# Minibinder design against a bacterial VRR-NUC domain-containing protein

Target sequence: MTEQKIQKRILRFLKDIGAYPAKIVTGNRAGIPDILACVNGRFVAIEVKVPGKEATKLQDLHLQRIKEAGGVAFVAHGADEVREALMKAGLI

Starting binder: MTREERLERRLVRSAEELSRVMLADPRISPRLRRALRRAVRRVRRRVTARAAVEFAALVTEFVEQYGSDDPEFQAALAQFYADLYRVVFR

In silico complex, binder last:
């Protein structure tokens, strides 16, 4: 399954739960999360990877910076992981 | 002025510039034009996560419908994303 198909499924899930997602359309800067969303008034940043792939060290650093700023940020390989992460953050 | 206020004002300026470039495109549909104008007003009034992401979603819609090859648009888009991520990162 391609990364684009996984992104579409995640965007659909976010819309279904009443969140406000945006797919980021530029890849000019490495480490930029693929999806930004507003969930329950909070920024959520999601780096999408196909199963078996991990975030790069640069991507992990950026996700950690978001977390340190009080944001919600994570890697997801599908909508189920997004659901789990949002539940852990208390957003759903 | 706090650091967060400075970052938010910068984001407002880059969102306004990006919207100006998009709204100048004669191909833009009346619906997208109205949605962009409303979204920019919401960001200008107060930088919230919802306002910023709703504007970003309309930017994506514009790119998907009309493309993004114009250098002026690309420069404005890059600046907007940089400012958006500074607000998100702090």
């Amino acid at each position: 399954m391609t990364e684009q198909k996984i992104q579409k499924r995640i965007l659909r899930f976010l819309k279904d739960i009443g969140a406000y997602p945006a797919k980021i359309v530029t890849g000019n800067r490495a480490g930029i999360p693929d999806i930004l969303a507003c969930v329950n008034g909070r920024f959520v940043a999601i780096e999408v990877k196909v199963p078996g792939k991990e975030a790069t060290k640069l991507q992990d650093l950026h996700l950690q910076r978001i977390k340190e700023a009080g944001g919600v940020a994570f890697v997801a390989h599908g909508a189920d992981e997004v659901r789990e992460a949002l539940m852990k953050a208390g957003l759903i | 002025m706090t650091r967060e206020e400075r970052l938010e004002r910068r984001l407002v300026r880059s969102a306004e510039e990006l919207s100006r470039v998009m709204l100048a495109d004669p191909r833009i549909s009346p619906r997208l034009r109205r949605a962009l104008r409303r979204a920019v007003r919401r960001v200008r009034r107060r930088v919230t996560a919802r306002a910023a992401v709703e504007f970003a979603a309309l930017v994506t819609e514009f790119v998907e419908q009309y493309g993004s090859d114009d250098p002026e648009f690309q420069a404005a888009l890059a600046q907007f994303y940089a400012d958006l991520y500074r607000v998100v990162f702090r």

Every structure and every effect on binding described here comes from computation, not from experiment.

## Helices 3 and 4 against the target's strands

Step 1 makes three changes in the binder's helix 4: glutamate in place of Leu77, phenylalanine in place of Tyr81 and phenylalanine in place of Leu84. Predicted affinity is far lower, and the variant has no reliable pose. In the parent, Tyr81 lies against target Ile24, Val25 and Thr26 and hydrogen-bonds to the Val25 backbone, a bond phenylalanine cannot make. A charge near target Val25 or a ring against target Leu36 could also hurt.

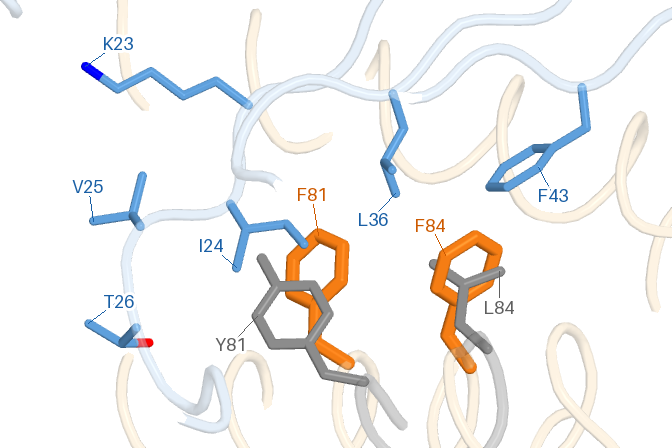
Phenylalanine in place of Tyr81 and Leu84, near target Ile24, Val25 and Leu36, with old side chains gray, new ones orange and target residues blue. Throughout, dashed lines are the polar contacts of just the one model drawn; some don't hold up in repeat predictions, and the text doesn't count them.

Step 2 puts glutamine in place of Glu54 in helix 3 and isoleucine in place of Leu84. The result is a much poorer predicted binder. Position 54 still rests on target Tyr20 and position 84 on target Leu36, so the contacts do not explain the drop.

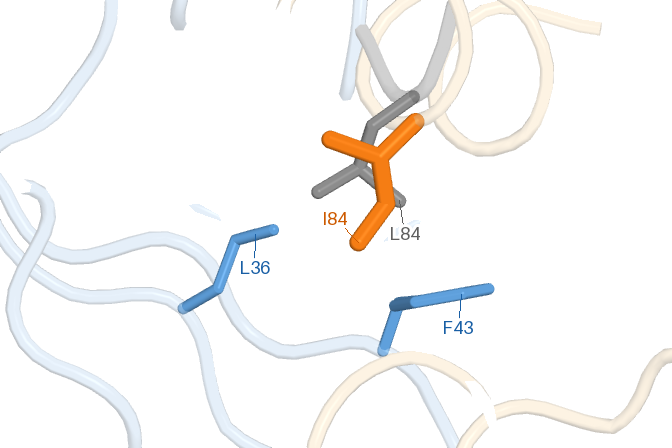
Isoleucine in place of Leu84, with target Leu36 and Phe43.

## The Phe43 edge, the Pro33 loop and the His62 helix

With valine in place of Ala49 in helix 3 and aspartate in place of Tyr85 in helix 4, step 3 is predicted to bind far worse. The model cannot place it confidently. Ala49 sits against target Cys38, Arg42 and Phe43, while Tyr85 covers target Ile32 and Pro33 and hydrogen-bonds to the Pro33 backbone. A short, charged aspartate is probably ill suited to that nonpolar surface.

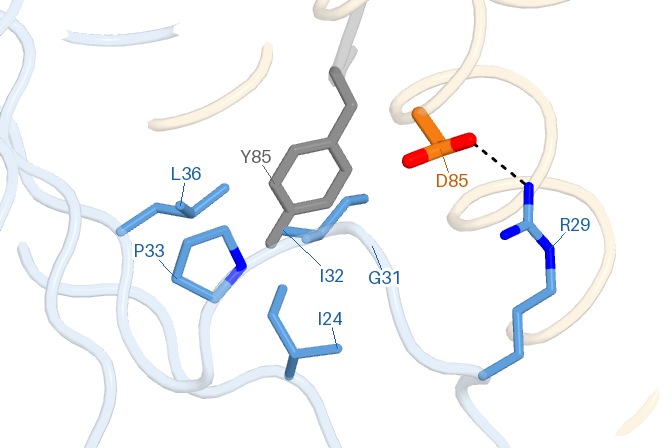
Aspartate in place of Tyr85, with target Ile24, Ile32, Pro33 and Leu36.

Step 4 tries isoleucine in place of Ala49 and methionine in place of Leu84, and predicted affinity falls sharply. Ile49 keeps target Cys38 and Phe43 but loses Arg42, and Met84 stays on target Leu36. Elsewhere, binder Val53, Tyr81 and Phe89 lose touch with target Leu36, Val25 and His62, respectively. Such scattered losses suggest that the new side chains disturb how both helices sit.

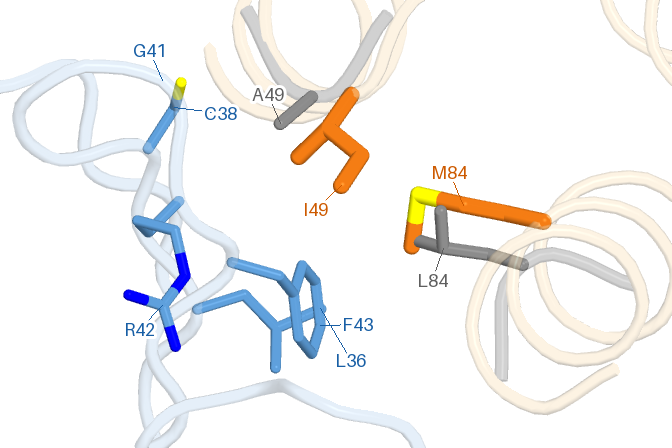
Isoleucine in place of Ala49 and methionine in place of Leu84, with target Leu36, Cys38, Arg42 and Phe43.

Step 5 introduces histidine in place of Asp25, in a binder loop, and glutamate in place of Phe89, at the end of helix 4. It is a better predicted binder and becomes the parent. Phe89 lay against target His62 and Ile66, whereas Glu89 hydrogen-bonds to His62 and leans on Arg65, whose positive charge should suit a carboxylate. Binder Tyr85 also gains target Ile24, while binder Arg50 loses target Cys38. Position 25 has no steady target contact before or after, so glutamate is the likelier cause, though it is not tested alone.

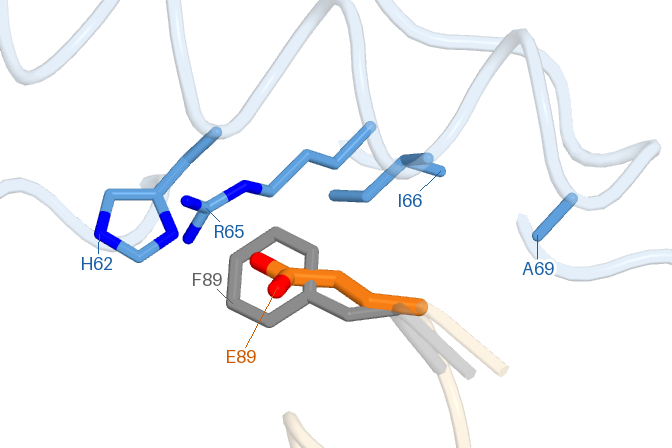
Glutamate in place of Phe89, with target His62, Arg65 and Ile66.

Step 6 combines methionine in place of Val53 and phenylalanine in place of Ala56, both in helix 3, with arginine in place of Tyr85. Predicted affinity is much lower, with no dependable pose. Val53 fits against target Leu36, Ala37, Cys38 and Phe43, and Ala56 just grazes target Ala22, so larger residues may crowd the strands. Arginine also brings charge to the nonpolar patch that Tyr85 covers in this parent: target Ile24, Ile32, Pro33, Leu36 and Ile66.

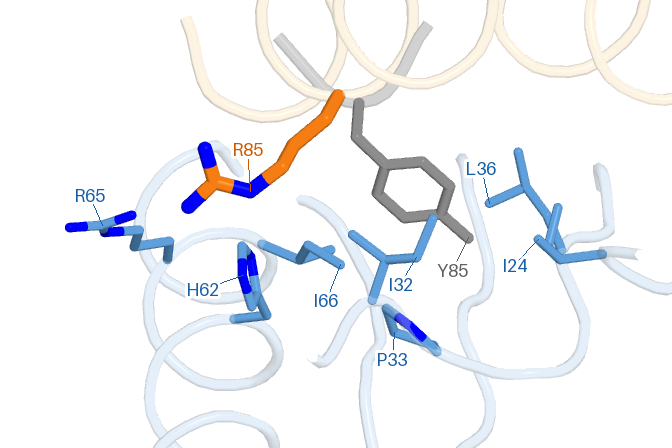
Arginine in place of Tyr85, overlaid on the parent's pose, with target Ile24, Ile32, Pro33, Leu36 and Ile66.

Isoleucine in place of Glu54 and valine in place of Tyr85 make step 7 a far poorer predicted binder. Its placement is uncertain. Valine is nonpolar but probably too short to span the tyrosine's patch, and its side chain cannot hydrogen-bond to target Pro33. The change beside target Tyr20 may contribute too.

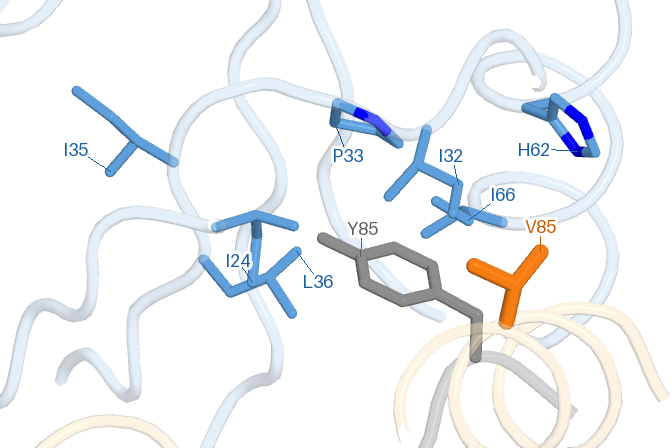
Valine in place of Tyr85, with target Ile24, Ile32, Pro33 and Leu36.

## Around Leu36, Phe43 and Ile66

Step 8 has proline in place of Glu54, serine in place of Val63 in helix 3, and alanine in place of Val88 in helix 4. It is predicted to bind much worse, and no convincing complex emerges. Proline tends to break a helix. Serine and alanine also remove nonpolar surface, since Val63 meets target Val25 and Val88 nestles among target Leu36, Phe43 and Ile66.

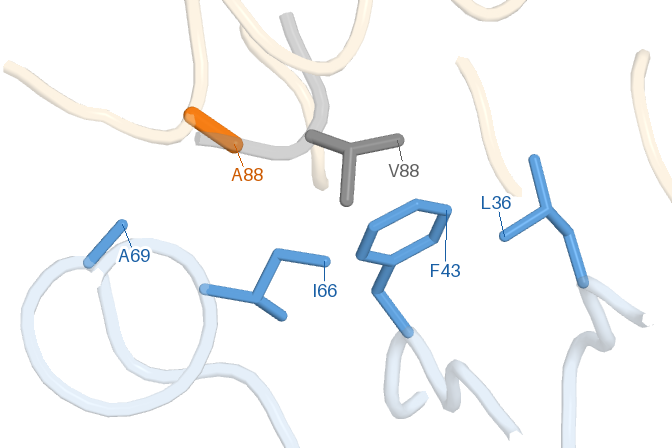
Alanine in place of Val88, with target Leu36, Phe43 and Ile66.

In step 9, phenylalanine in place of Ala49 comes with methionine in place of Arg90, the binder's last residue. Predicted affinity drops steeply and the pose becomes unreliable. Arg90 only brushes target Ala69, whereas Ala49 lies directly against target Phe43, so crowding by the new ring is the more plausible cause.

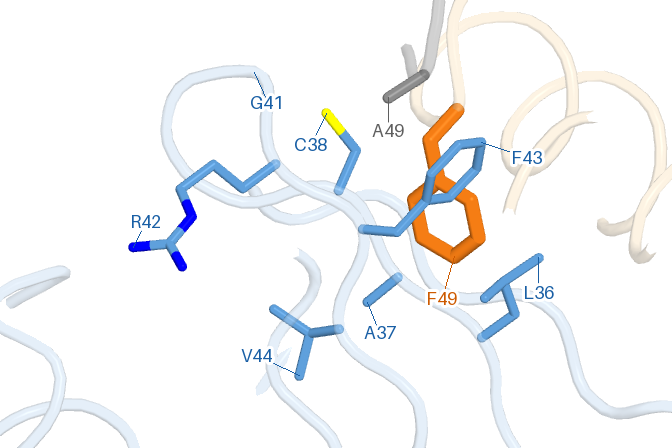
Phenylalanine in place of Ala49, overlaid on the parent's pose, with target Cys38, Arg42 and Phe43.

Step 10 uses valine in place of Ala49, arginine in place of Ala56 and tyrosine in place of Leu84. This is a much poorer predicted binder, without a settled pose. All three changes add bulk, facing target Phe43, Ala22 and Leu36, respectively, and any of them might hold the helices off the strands.

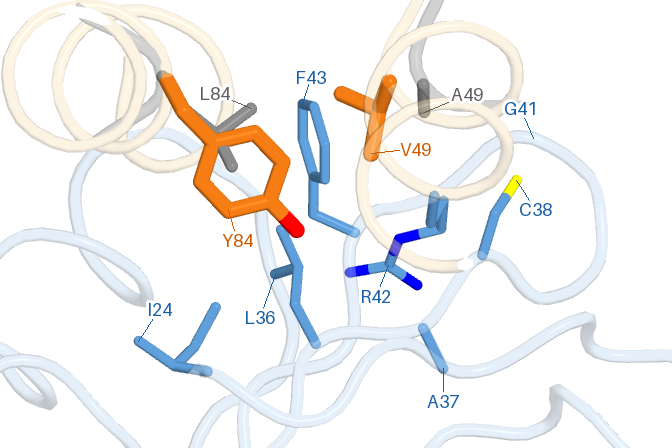
Valine in place of Ala49 and tyrosine in place of Leu84, overlaid on the parent's pose, with target Leu36, Cys38 and Phe43.

Step 11 alters helix 4 with histidine in place of Leu84, arginine in place of Tyr85 and aspartate in place of Glu89. Predicted affinity is far lower, and the model finds no trustworthy arrangement. The first two changes put polar groups where the parent covers target Leu36 and its nonpolar neighbours. Aspartate keeps the charge at 89 but may be too short to reach target His62.

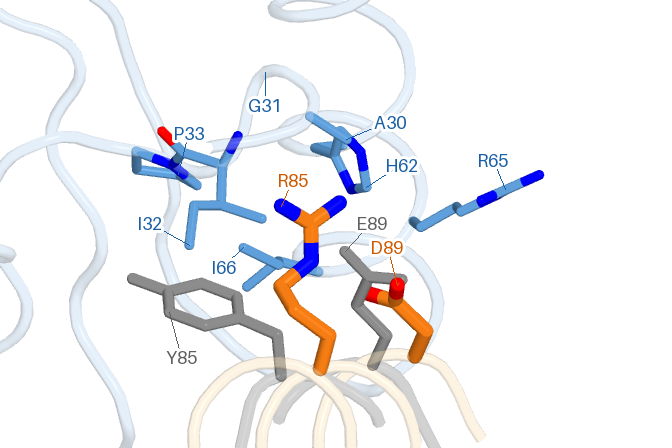
Arginine in place of Tyr85 and aspartate in place of Glu89, overlaid on the parent's pose, with target Ile32, Pro33, His62 and Arg65.

## Along the Tyr20 strand

Step 12, with glycine in place of Ala49 and arginine in place of Ala57 in helix 3, is predicted to bind far worse. Its docking is unresolved. Glycine removes the methyl group that touches target Phe43 and tends to loosen a helix. Arginine puts a long, charged chain where alanine meets target Ala22.

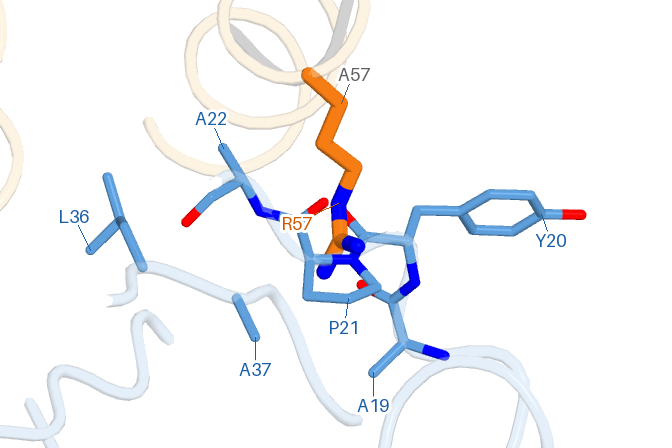
Arginine in place of Ala57, overlaid on the parent's pose, with target Tyr20, Pro21 and Ala22.

Step 13 brings tryptophan in place of Ala57 and histidine in place of Tyr81. Predicted affinity is about the same, and the parent is retained. Trp57 trades target Ala22 for Tyr20 and Pro21, so a large residue can be accommodated here. His81 loses target Thr26 but keeps Ile24, Val25 and the hydrogen bond to the Val25 backbone. Binder Leu77 gains contact with target Val25 as binder Val63 loses it. These exchanges may roughly cancel.

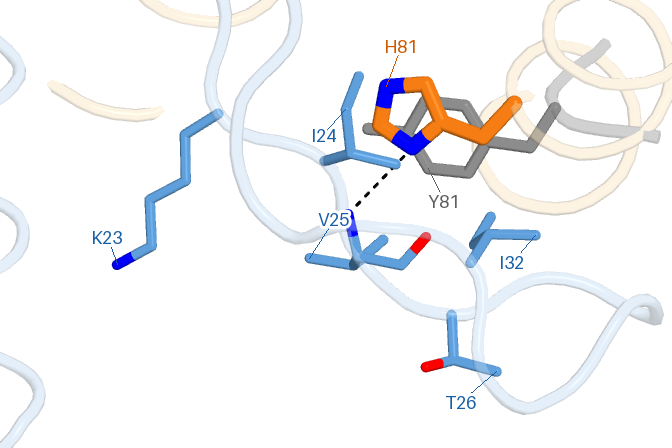
Histidine in place of Tyr81, with target Ile24, Val25 and Thr26.

Step 14 sets leucine in place of Ala49, tyrosine in place of Ala57 and tryptophan in place of Leu84. The variant is a far poorer predicted binder and cannot be placed with confidence. Since step 13 tolerates a ring at 57, the added bulk against target Phe43 and Leu36 is more suspect.

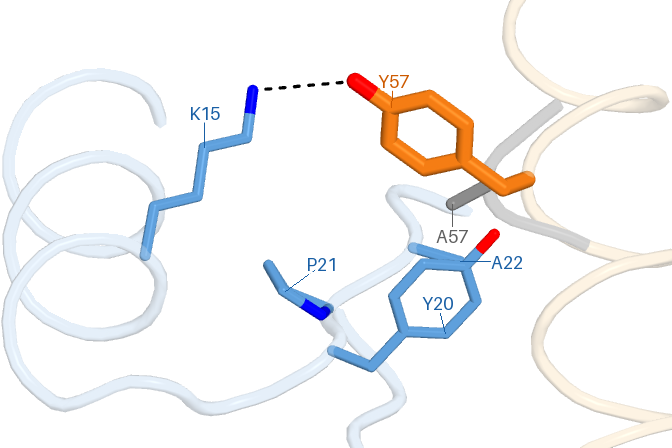
Tyrosine in place of Ala57, with target Tyr20, Pro21 and Ala22.

Step 15 changes helix 3 with glutamine in place of Ala49, isoleucine in place of Val53 and alanine in place of Glu54. Predicted affinity is much lower, and the pose is doubtful. The first two enlarge residues already touching target Phe43, which may leave them too little room. The third shortens the side chain lying on target Tyr20.

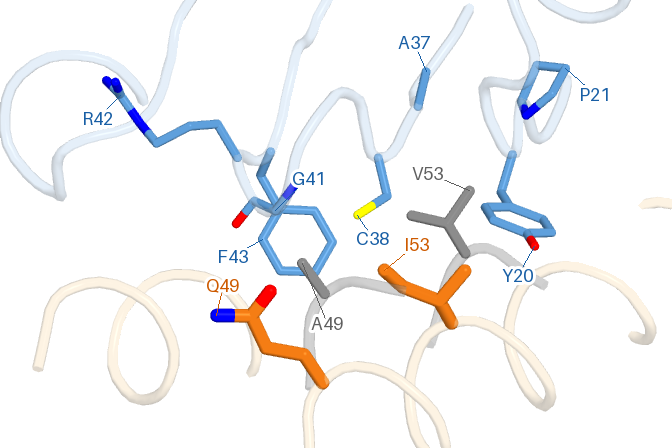
Isoleucine in place of Val53 and glutamine in place of Ala49, with target Ala37, Cys38 and Phe43.

## The nonpolar face of helix 4

With proline in place of Glu54, asparagine in place of Val88 and lysine in place of Arg90, step 16 is predicted to bind much worse. No credible pose results. Proline again threatens helix 3, and asparagine would set a polar amide among target Leu36, Phe43 and Ile66. The conservative change near target Ala69 probably matters less.

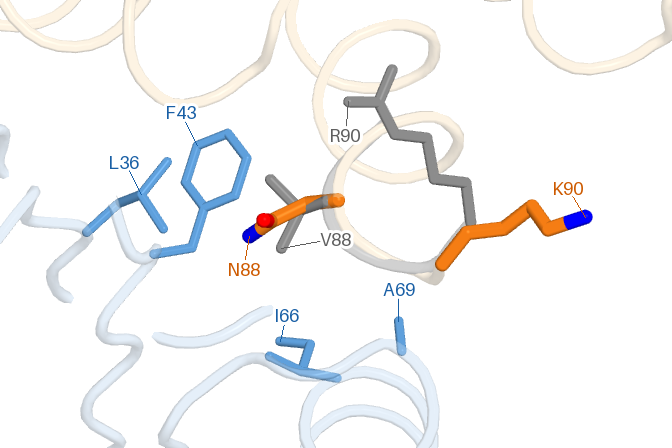
Asparagine in place of Val88 and lysine in place of Arg90, overlaid on the parent's pose, with target Leu36, Phe43, Ile66 and Ala69.

Step 17 has alanine in place of Val63, isoleucine in place of Leu84 and tryptophan in place of Tyr85. Predicted affinity is higher, and all three changes are carried forward. Ala63 still touches target Val25, and Ile84 still touches target Leu36. Trp85 gives up the hydrogen bond to the target's Pro33 backbone, but keeps Ile24, Ile32, Pro33, Leu36 and Ile66 and adds Ala45. The broader ring plausibly fills this patch better, although no variant isolates it. Ile84 also appears in step 2, so that step's predicted loss may stem from Gln54 or from the different surrounding sequence.

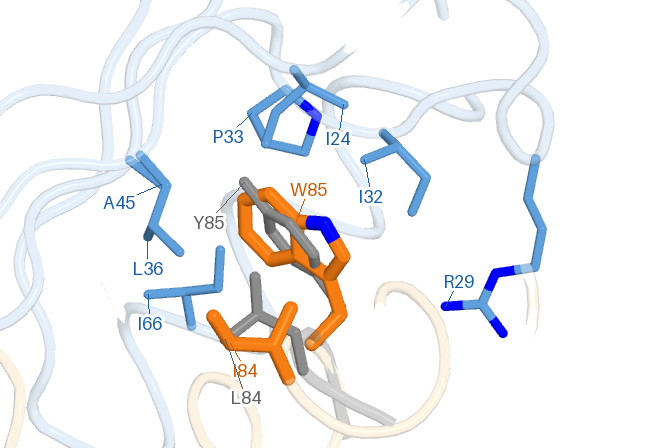
Tryptophan in place of Tyr85 and isoleucine in place of Leu84, with target Ile24, Ile32, Pro33, Leu36, Ala45 and Ile66.

## The whole interface

The best design comes from step 17 and carries His25, Ala63, Ile84, Trp85 and Glu89. It is predicted to bind far better than the starting binder, with a confidently modelled interface.

Final binder: MTREERLERRLVRSAEELSRVMLAHPRISPRLRRALRRAVRRVRRRVTARAAVEFAALVTEFAEQYGSDDPEFQAALAQFYADIWRVVER

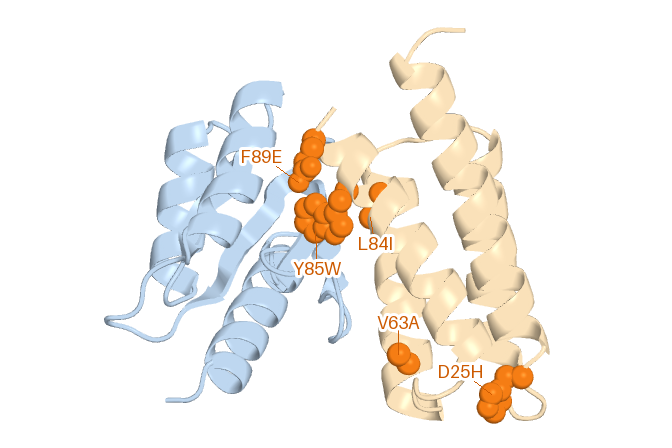
The final complex, with the target pale blue, the binder pale orange and side chains that differ from the start as orange spheres.

Because changes always come in groups, preferences at single positions are inferences. On helix 4, the predictions favor a large aromatic residue at 85, over the nonpolar patch around target Pro33 and Leu36. Beside it they favor leucine or isoleucine at 84, and valine at 88 against target Leu36, Phe43 and Ile66. Position 81 appears to suit a ring that can hydrogen-bond to the target's Val25 backbone, such as tyrosine or histidine. At 89, glutamate is favored beside target His62 and Arg65.

On helix 3, the predictions favor a close fit from alanine at 49 and valine at 53, against target Cys38 and Phe43. Binder Arg50 and Glu54 rest on target Tyr20, with Arg50 hydrogen-bonding to it, and binder Thr60 hydrogen-bonds to the target's Lys23 backbone. Positions 57 and 63 show some latitude, accepting tryptophan and alanine, respectively.

The predictions argue against replacing Ala49, Val53 or Glu54, especially with a helix-breaking proline at 54. They also disfavor bulk at 56, rings at 84, small or charged residues at 85, and a smaller or polar residue at 88.